A binder for this site on the DUF2513 domain-containing protein from the Bacillus subtilis group had to satisfy several kinds of chemistry at once. The site offered an exposed β-strand edge in need of backbone hydrogen bonds, flanked by aromatic rings, small hydroxyl-bearing side chains and charges of both signs. Covering such a surface meant burying its nonpolar parts without leaving its polar groups stranded.

Target sequence: MQRDMDLIRKLLIGIVDRDFSSIYNEYSREVIDYHMDLLEQEGYIEYTFKTKSGSTIKGLTWKGHDFLEVIKKDTFWEKIKPELKKHTIPLSFEIIVPFIKEIIARQFSQEK

Starting design, a 77-residue minibinder: NRPERNFLILLPADISPAGLREAREATRRSGLVDDDQLEELFRAIERALAAAAPDVPMLTFDVFVDEDGNLTVDVRQ

Co-folded model of the target and the binder:
């Protein structure tokens, strides 16, 4: 299954906003579950428990909060998203977050 | 008093009775809520499941427990 970075962003926002309803209307449960598993695997979200029938999400980890912070603004996201695709940046915190911060820093370093 | 707590419960709208019992027991073992809060929470969940629209695949429960032990459940679908 191909990674959808728009869905990754929506899931992180949904946890903070406490609402997944629009996401379940837009994406299948299988696609959402795949991306939630990626987020848990990479240490962005924490479950209290997961069962076959349902789950309880504790929230974002500190990595999840830091990742969301750099992708949450729409204007930044539209600039960041093509760079992630162009460079095939892995989802791991230690790679993707510093890469995004460098993009953001370059965007504002020319301001006078 | 215990500190304030927020957590999200995600359940399929068509969850079986066995699945709901599993979710209830997992919630009890997690220590997120006491026995009275657990009863109140799952009463609200059962009401929401019974009222769910036919085409809703999943329900989201935004649960808040304040310092005094008062429970608030907001349902999203």
């Amino acid at each position: 299954m191909q990674r959808d970075m728009d869905l990754i962003r929506k899931l992180l926002i949904g946890i903070v906003d406490r609402d997944f309803s629009s996401i379940y209307n837009e994406y299948s449960r299988e696609v959402i579950d795949y991306h939630m598993d990626l987020l848990e695997q990479e240490g962005y979200i924490e479950y209290t428990f997961k069962t076959k029938s349902g789950s309880t999400i504790k929230g974002l980890t500190w990595k999840g909060h830091d990742f969301l912070e750099v992708i949450k603004k729409d204007t930044f996201w539209e600039k960041i998203k093509p760079e992630l695709k162009k460079h095939t940046i892995p989802l791991s915190f230690e790679i993707i977050v510093p890469f995004i911060k460098e993009i953001i820093a370059r965007q504002f370093s020319q301001e006078k | 008093n215990r500190p304030e707590r927020n957590f999200l419960i995600l359940l399929p709208a068509d969850i079986s009775p066995a699945g709901l019992r599993e979710a209830r027991e997992a919630t009890r073992r997690s220590g997120l809520v006491d026995d009275d809060q657990l009863e109140e929470l799952f009463r609200a969940i059962e009401r929401a499941l019974a009222a769910a629209a036919p085409d809703v695949p999943m329900l989201t429960f935004d649960v808040f427990v304040d310092e005094d032990g008062n429970l608030t459940v907001d349902v999203r679908q």

All structures were modelled, and the effect of each change was judged from the predicted quality of the interface, with nothing measured experimentally.

In the starting model, the binder's first strand paired with the target's strand edge, Leu8 and Leu10 making backbone hydrogen bonds to target Ile57 and Ser55, respectively. The binder's first helix lay over target Phe49 and Thr51, while its Asp62 and Arg76 formed salt bridges with target Arg18 and Asp19. Each variant was made from the current lead and compared with it.

## Variant 1: T27N

T27N, in the binder's first helix, was computed to be favorable. Thr27 had only grazed target Phe49, whereas Asn27 packed against the ring and hydrogen-bonded to target Thr56. Binder Pro57 also came into contact with target Tyr24. Asparagine carries its polar atoms farther from the backbone than threonine does, which probably let its flat amide serve both an aromatic neighbor and a hydroxyl-bearing one. This variant became the current lead.

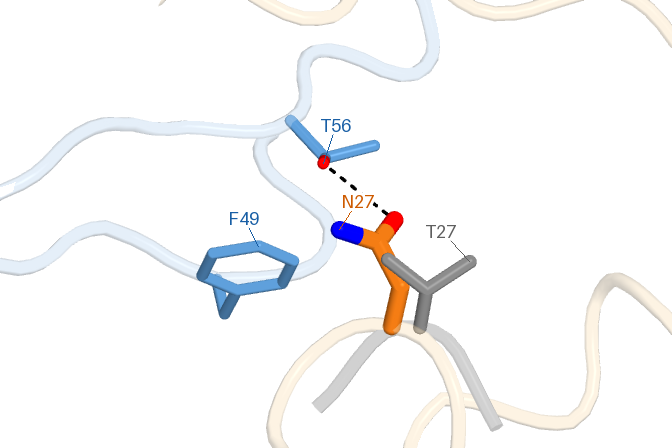
T27N with target Phe49 and Thr56, with the old side chain in gray, the new one in orange and target residues in blue. Throughout, dashed lines are the polar contacts of just the one model drawn; the discussion ignores those that don't recur across predictions.

## Variant 2: P3R

P3R, in the loop near the binder's N-terminus, was predicted to be harmless but no help. Neither proline nor arginine made lasting contact with the target, so the added charge had no evident partner there. The lead kept Pro3.

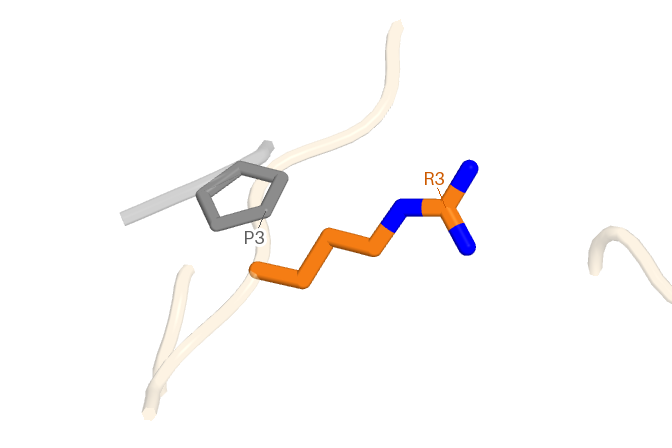
P3R, with no target residue near enough to be drawn.

## Variant 3: A18E

The helix change A18E was computed to be neutral. Binder Ala18 had no persistent contact with the target, and the longer, acidic glutamate found none either. Belonging to a helix that touched the target was evidently not enough to put a residue in the interface. The change was not kept.

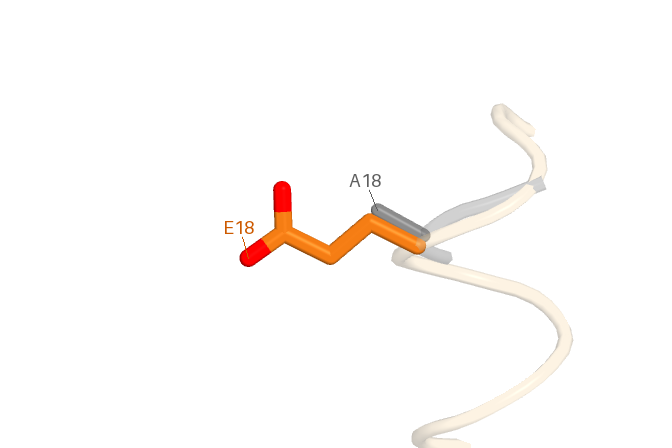
A18E, with no target residue within drawing range.

## Variant 4: D62E

D62E, on the binder's second strand, was computed to be unfavorable. Asp62 had both packed against target Arg18 and formed a salt bridge with it, but Glu62 kept only the packing. Binder Asn6 gained hydrogen bonds to Arg18 while binder Phe7 lost its backbone bond to that residue. Contact with target Ile57 shifted from binder Leu10 to Leu8, and binder Pro57 left target Tyr24.

The charge was unchanged, so the likely problem was geometry: an extra methylene moved the carboxylate out of position. Asp62 stayed.

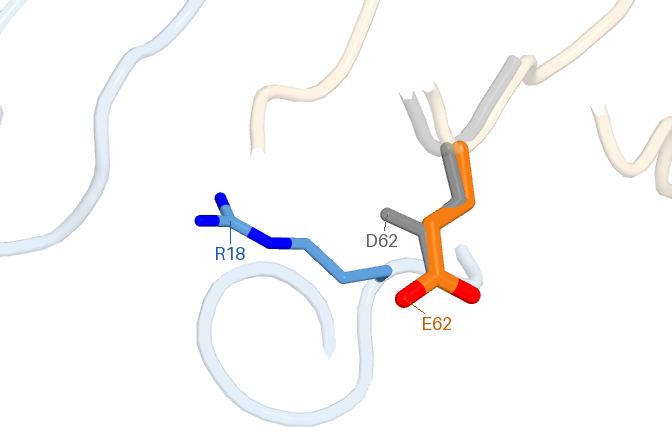
D62E with target Arg18.

## Variant 5: L11K

L11K, on the binder's first strand, was predicted to be severely harmful. Leu11 had only brushed target Ser53 and Gly54, yet with lysine the binder could no longer be placed on the target with confidence, leaving no new contacts to interpret.

The sparse original contacts did not explain so large a loss. Leucine may have supported the strand that paired with the target, or lysine may have been unwelcome near target Arg29 in the earlier pose. Leu11 was retained.

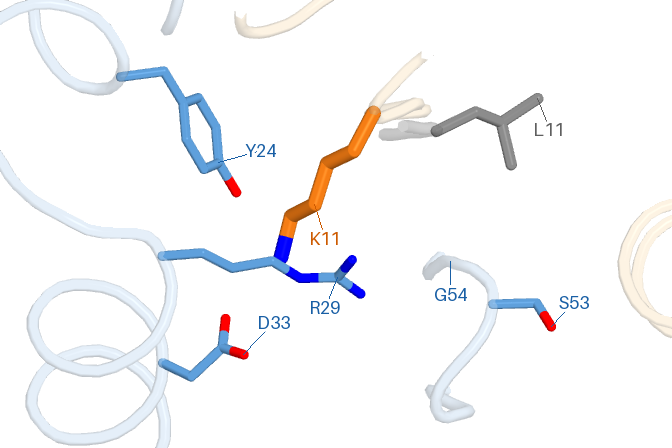
L11K laid onto the earlier design's pose, with target Tyr24, Arg29, Asp33, Ser53 and Gly54.

## Variant 6: A23I

For A23I, in the first helix, the computed effect was favorable. Ala23 had scarcely reached target Phe49, while Ile23 packed against Phe49, Ser53 and Gly54. Binder Pro12 lost its contact with Ser53.

Glycine has no side chain and so leaves the backbone open to a close approach. A compact, branched hydrocarbon plausibly filled the space between target Gly54 and the Phe49 ring that a methyl group had left empty. The current lead now carried T27N/A23I.

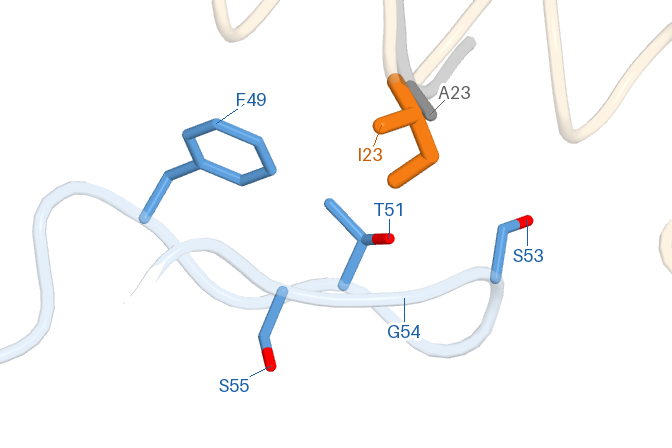
A23I with target Phe49, Thr51, Ser53, Gly54 and Ser55.

## Variant 7: A26L

A26L, one helical turn farther along, was predicted to be helpful. Both alanine and leucine packed against target Phe49, so the position gained no new partner, but the longer side chain probably covered more of the ring. Elsewhere, binder Glu22 stopped packing against target Thr51, and the salt bridge between binder Arg76 and target Asp19, which had lapsed since the start, returned and may have contributed. The current lead became T27N/A23I/A26L.

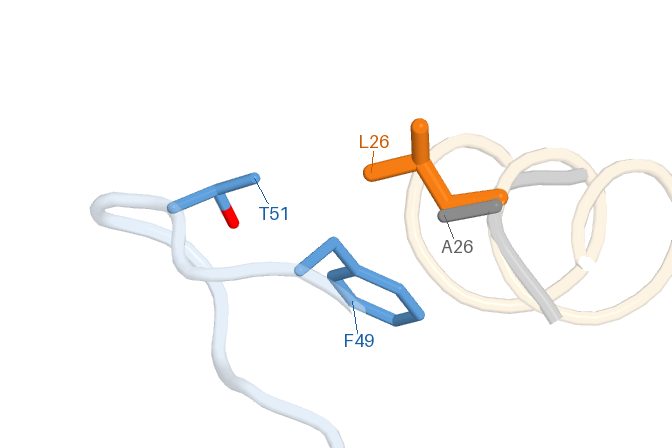
A26L with target Phe49 and Thr51.

## Variant 8: R76G

R76G, on the binder's third strand, was computed to be unfavorable. Arg76 had packed against target Asp19 and paired with its charge, and glycine made no stable contact at all. Binder Asn6 also lost touch with target Arg18, as did binder Leu10 with target Phe20. Glycine both removed the side chain and made the strand more flexible, so the penalty could not be assigned to the salt bridge alone. The lead kept Arg76.

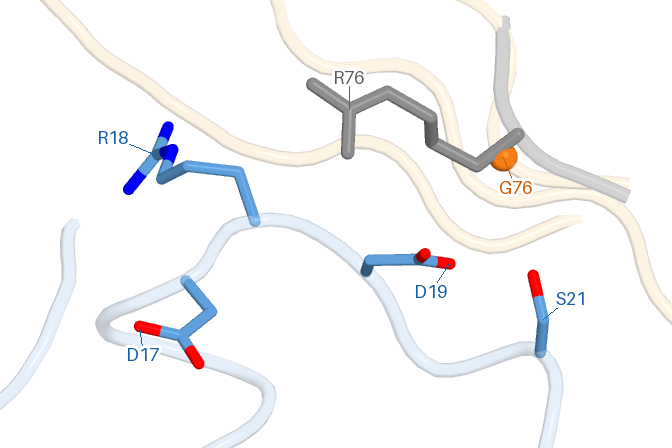
R76G with target Asp17, Arg18, Asp19 and Ser21.

## Variant 9: E22M

Making E22M in the first helix was predicted to be harmless, with no gain. In the current lead, Glu22 hydrogen-bonded to target Ser53. Met22 packed against target Thr51 instead, and binder Pro12 regained contact with Ser53. A polar interaction appeared to have been traded for packing of similar worth, and Glu22 remained.

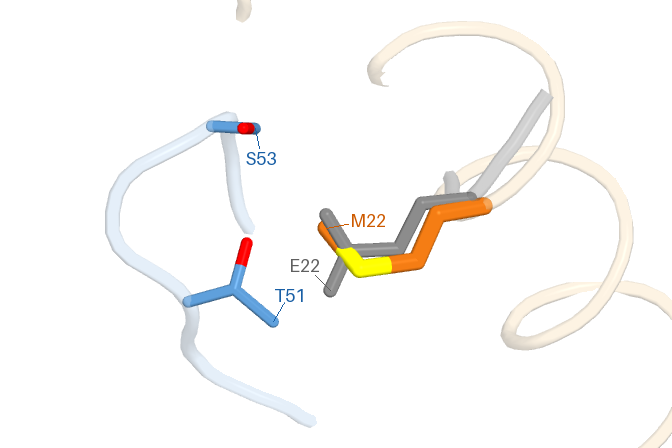
E22M with target Thr51 and Ser53.

## Variant 10: P12W

P12W, at the end of the first strand, was computed to be neutral. Pro12 had only skimmed target Arg29 and Ser53. Trp12 packed against both and made a backbone hydrogen bond with Ser53. Binder Asp14 gained a salt bridge to Arg29, and binder Arg76 a hydrogen bond to the backbone of target Arg18.

Against this, binder Glu22 lost its bond to Ser53, binder Ile23 shifted from Ser53 to target Thr51, and binder Asn6 left Arg18. The gains and losses may have cancelled, and the change was not adopted.

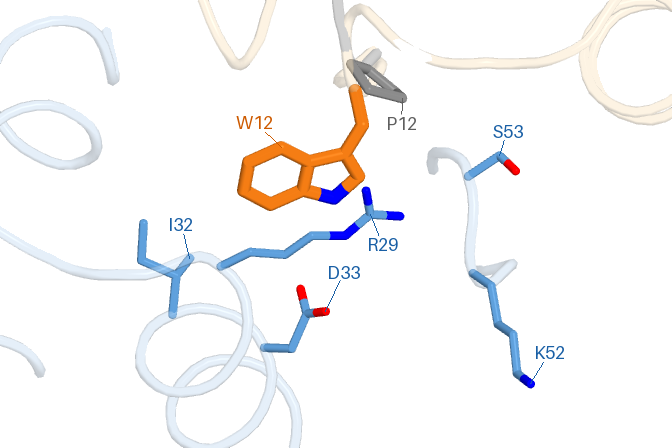
P12W with target Arg29, Ile32, Asp33, Lys52 and Ser53.

## Variant 11: G19E

The predicted effect of G19E, early in the first helix, was negligible. Gly19 had hardly touched target Ser53, whereas Glu19 packed against it and formed a hydrogen bond. However, binder Ile15 lost its packing and binder Glu22 its hydrogen bond with that same serine. The new glutamate seemed simply to take over a partner that was already engaged, and the lead kept Gly19.

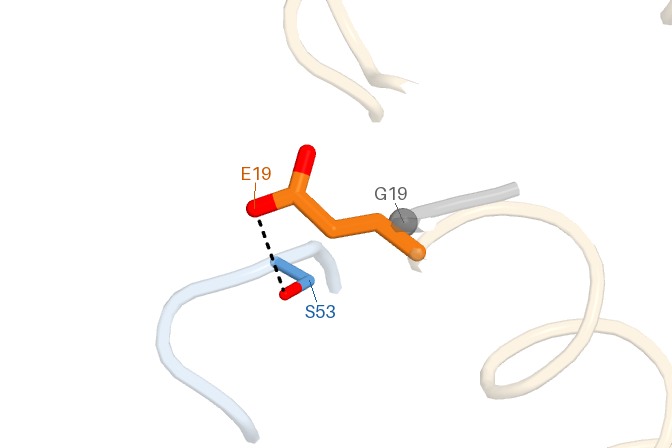
G19E with target Ser53.

## Variant 12: L26K

L26K, in the first helix, was predicted to be harmless. Like leucine, Lys26 packed against target Phe49, and it also reached target Thr51, as binder Glu22 now did too. Lysine's methylene chain can cover a ring while its charged tip stays in water. Together with A26L, this suggested that the position benefited from more hydrocarbon than alanine offered but did not need to be wholly nonpolar. With no advantage to lysine, Leu26 stayed.

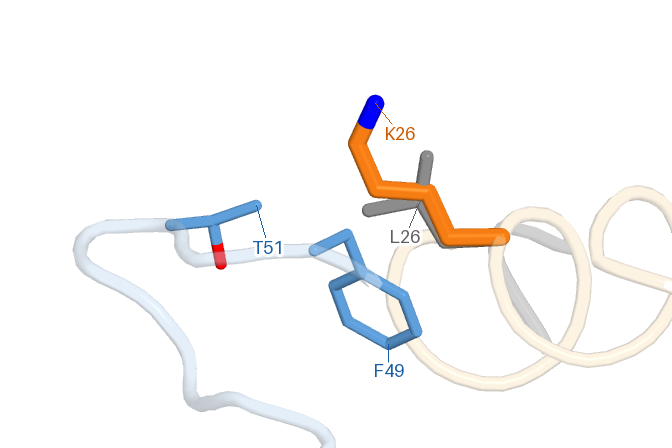
L26K with target Phe49 and Thr51.

## Variant 13: N6R

N6R, on the first strand, was computed to be neither favorable nor unfavorable. Asn6 had packed against target Arg18, and Arg6 did so as well, despite bringing like charges together. Arginines can stack against each other and water screens exposed charges, which may explain the tolerance. The change was not carried forward.

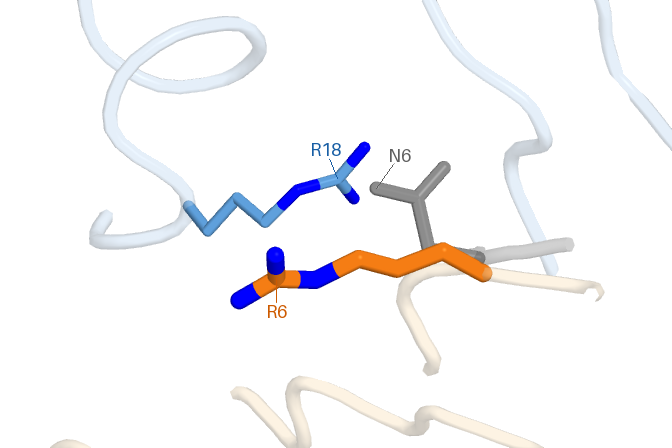
N6R with target Arg18.

## Variant 14: I23W

I23W, in the first helix, was computed to be strongly unfavorable. Trp23 kept isoleucine's contacts with target Phe49 and Gly54 but exchanged Ser53 for Ser55. Binder Leu8 moved from target Ile15 toward Phe20 and Ile57, binder Glu22 lost its hydrogen bond to Ser53, and binder Asn6 left target Arg18. Binder Pro12 picked up contact with Ser53.

The rigid indole was probably too large for the space, and fitting it beside the target's strand edge seemed to disturb packing well beyond the changed residue. Ile23 was kept.

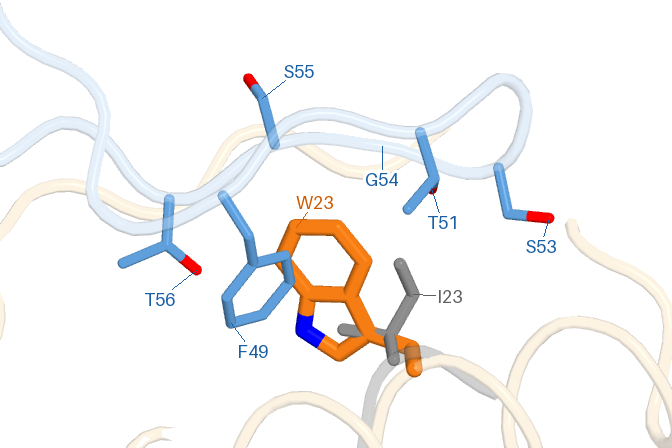
I23W with target Phe49, Thr51, Ser53, Gly54, Ser55 and Thr56.

## Variant 15: I15S

In the loop before the first helix, I15S was predicted to be harmless. Binder Ile15 had packed against target Ser53, which the smaller serine only grazed, and the salt bridge from binder Arg76 to target Asp19 also disappeared. Neither interaction therefore seemed essential by itself. The change brought no benefit, and the lead was unchanged.

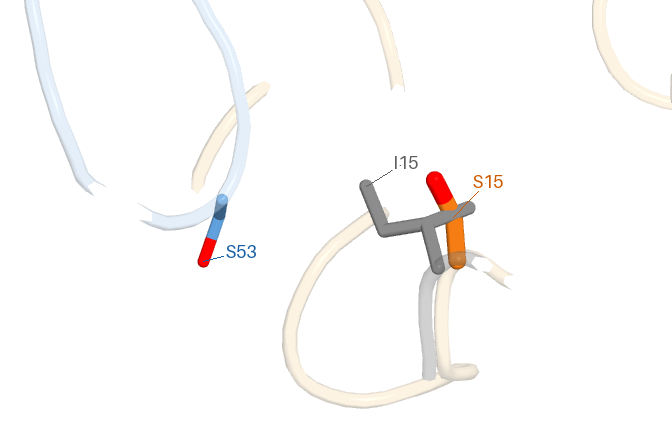
I15S with target Ser53.

## Variant 16: L8I

The first-strand change L8I was computed to be neutral. Like leucine, Ile8 packed against target Ile15 and Arg18 and kept the backbone pairing with target Ile57. The two isomers offer similar nonpolar bulk, and both suit a strand. Binder Arg76 again lost its salt bridge with target Asp19 at no apparent cost, hinting that R76G had removed more than an ion pair. Leu8 remained.

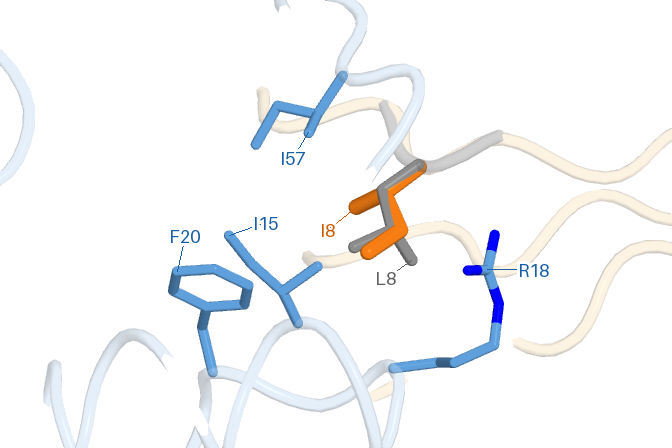
L8I with target Ile15, Arg18, Phe20 and Ile57.

## Variant 17: I23Y

I23Y, in the first helix, was predicted to be very harmful. Tyr23 packed against target Phe49, Gly54 and Ser55, giving up isoleucine's contact with Ser53, and it hydrogen-bonded to Thr56 and the backbone of Ser55. As with tryptophan, binder Leu8 shifted from target Ile15 toward Phe20 and Ile57, and binder Glu22 lost its bond to Ser53. Binder Leu26 reached target Thr51, but binder Ile9 lost contact with Thr56.

The similar response to both aromatics pointed to a limit on size or shape that new hydrogen bonds could not offset. The lead kept Ile23.

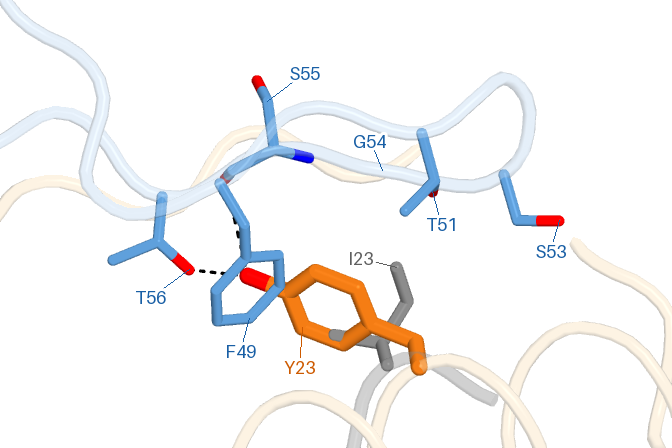
I23Y with target Phe49, Thr51, Ser53, Gly54, Ser55 and Thr56.

## The resulting design

The best design overall was T27N/A23I/A26L. It was computed to be far more favorable than the starting design, and its interface was predicted with confidence. All the retained changes lay on one face of the first helix, against target Phe49.

Final sequence: NRPERNFLILLPADISPAGLREIRELNRRSGLVDDDQLEELFRAIERALAAAAPDVPMLTFDVFVDEDGNLTVDVRQ

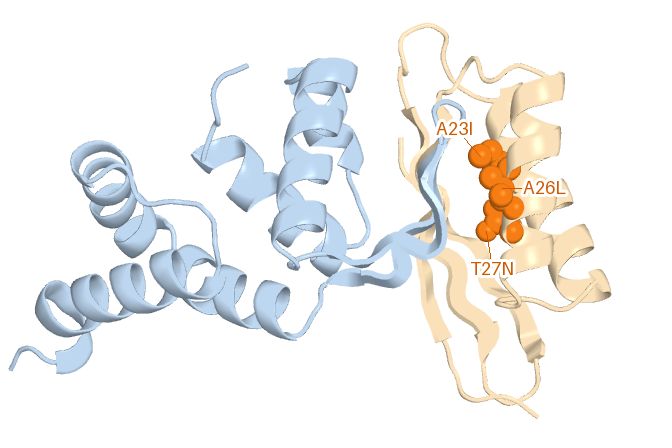
The final complex, with the target in pale blue, the binder in pale orange and the side chains that differ from the start as orange spheres.

## What the target wanted from a binder

The predictions favored a strand paired with target Ser55 and Ile57, with nonpolar side chains at binder positions 7 to 10 covering target Ile15, Phe20, Thr56 and Ile57. Beside it, they favored a helix fitted closely around target Phe49. That fit called for a medium-sized aliphatic residue such as isoleucine at binder position 23, a longer hydrocarbon segment such as that of leucine or lysine at 26, and asparagine at 27 to reach target Thr56. At the target's charged patch, the models preferred the short carboxylate of binder Asp62 against Arg18, and binder Arg76 over glycine beside Asp19.

The changes to avoid were large aromatics at binder position 23, lysine at 11, glutamate at 62 and glycine at 76. Changes away from the interface, or new contacts around target Ser53 that displaced existing ones, brought no predicted gain.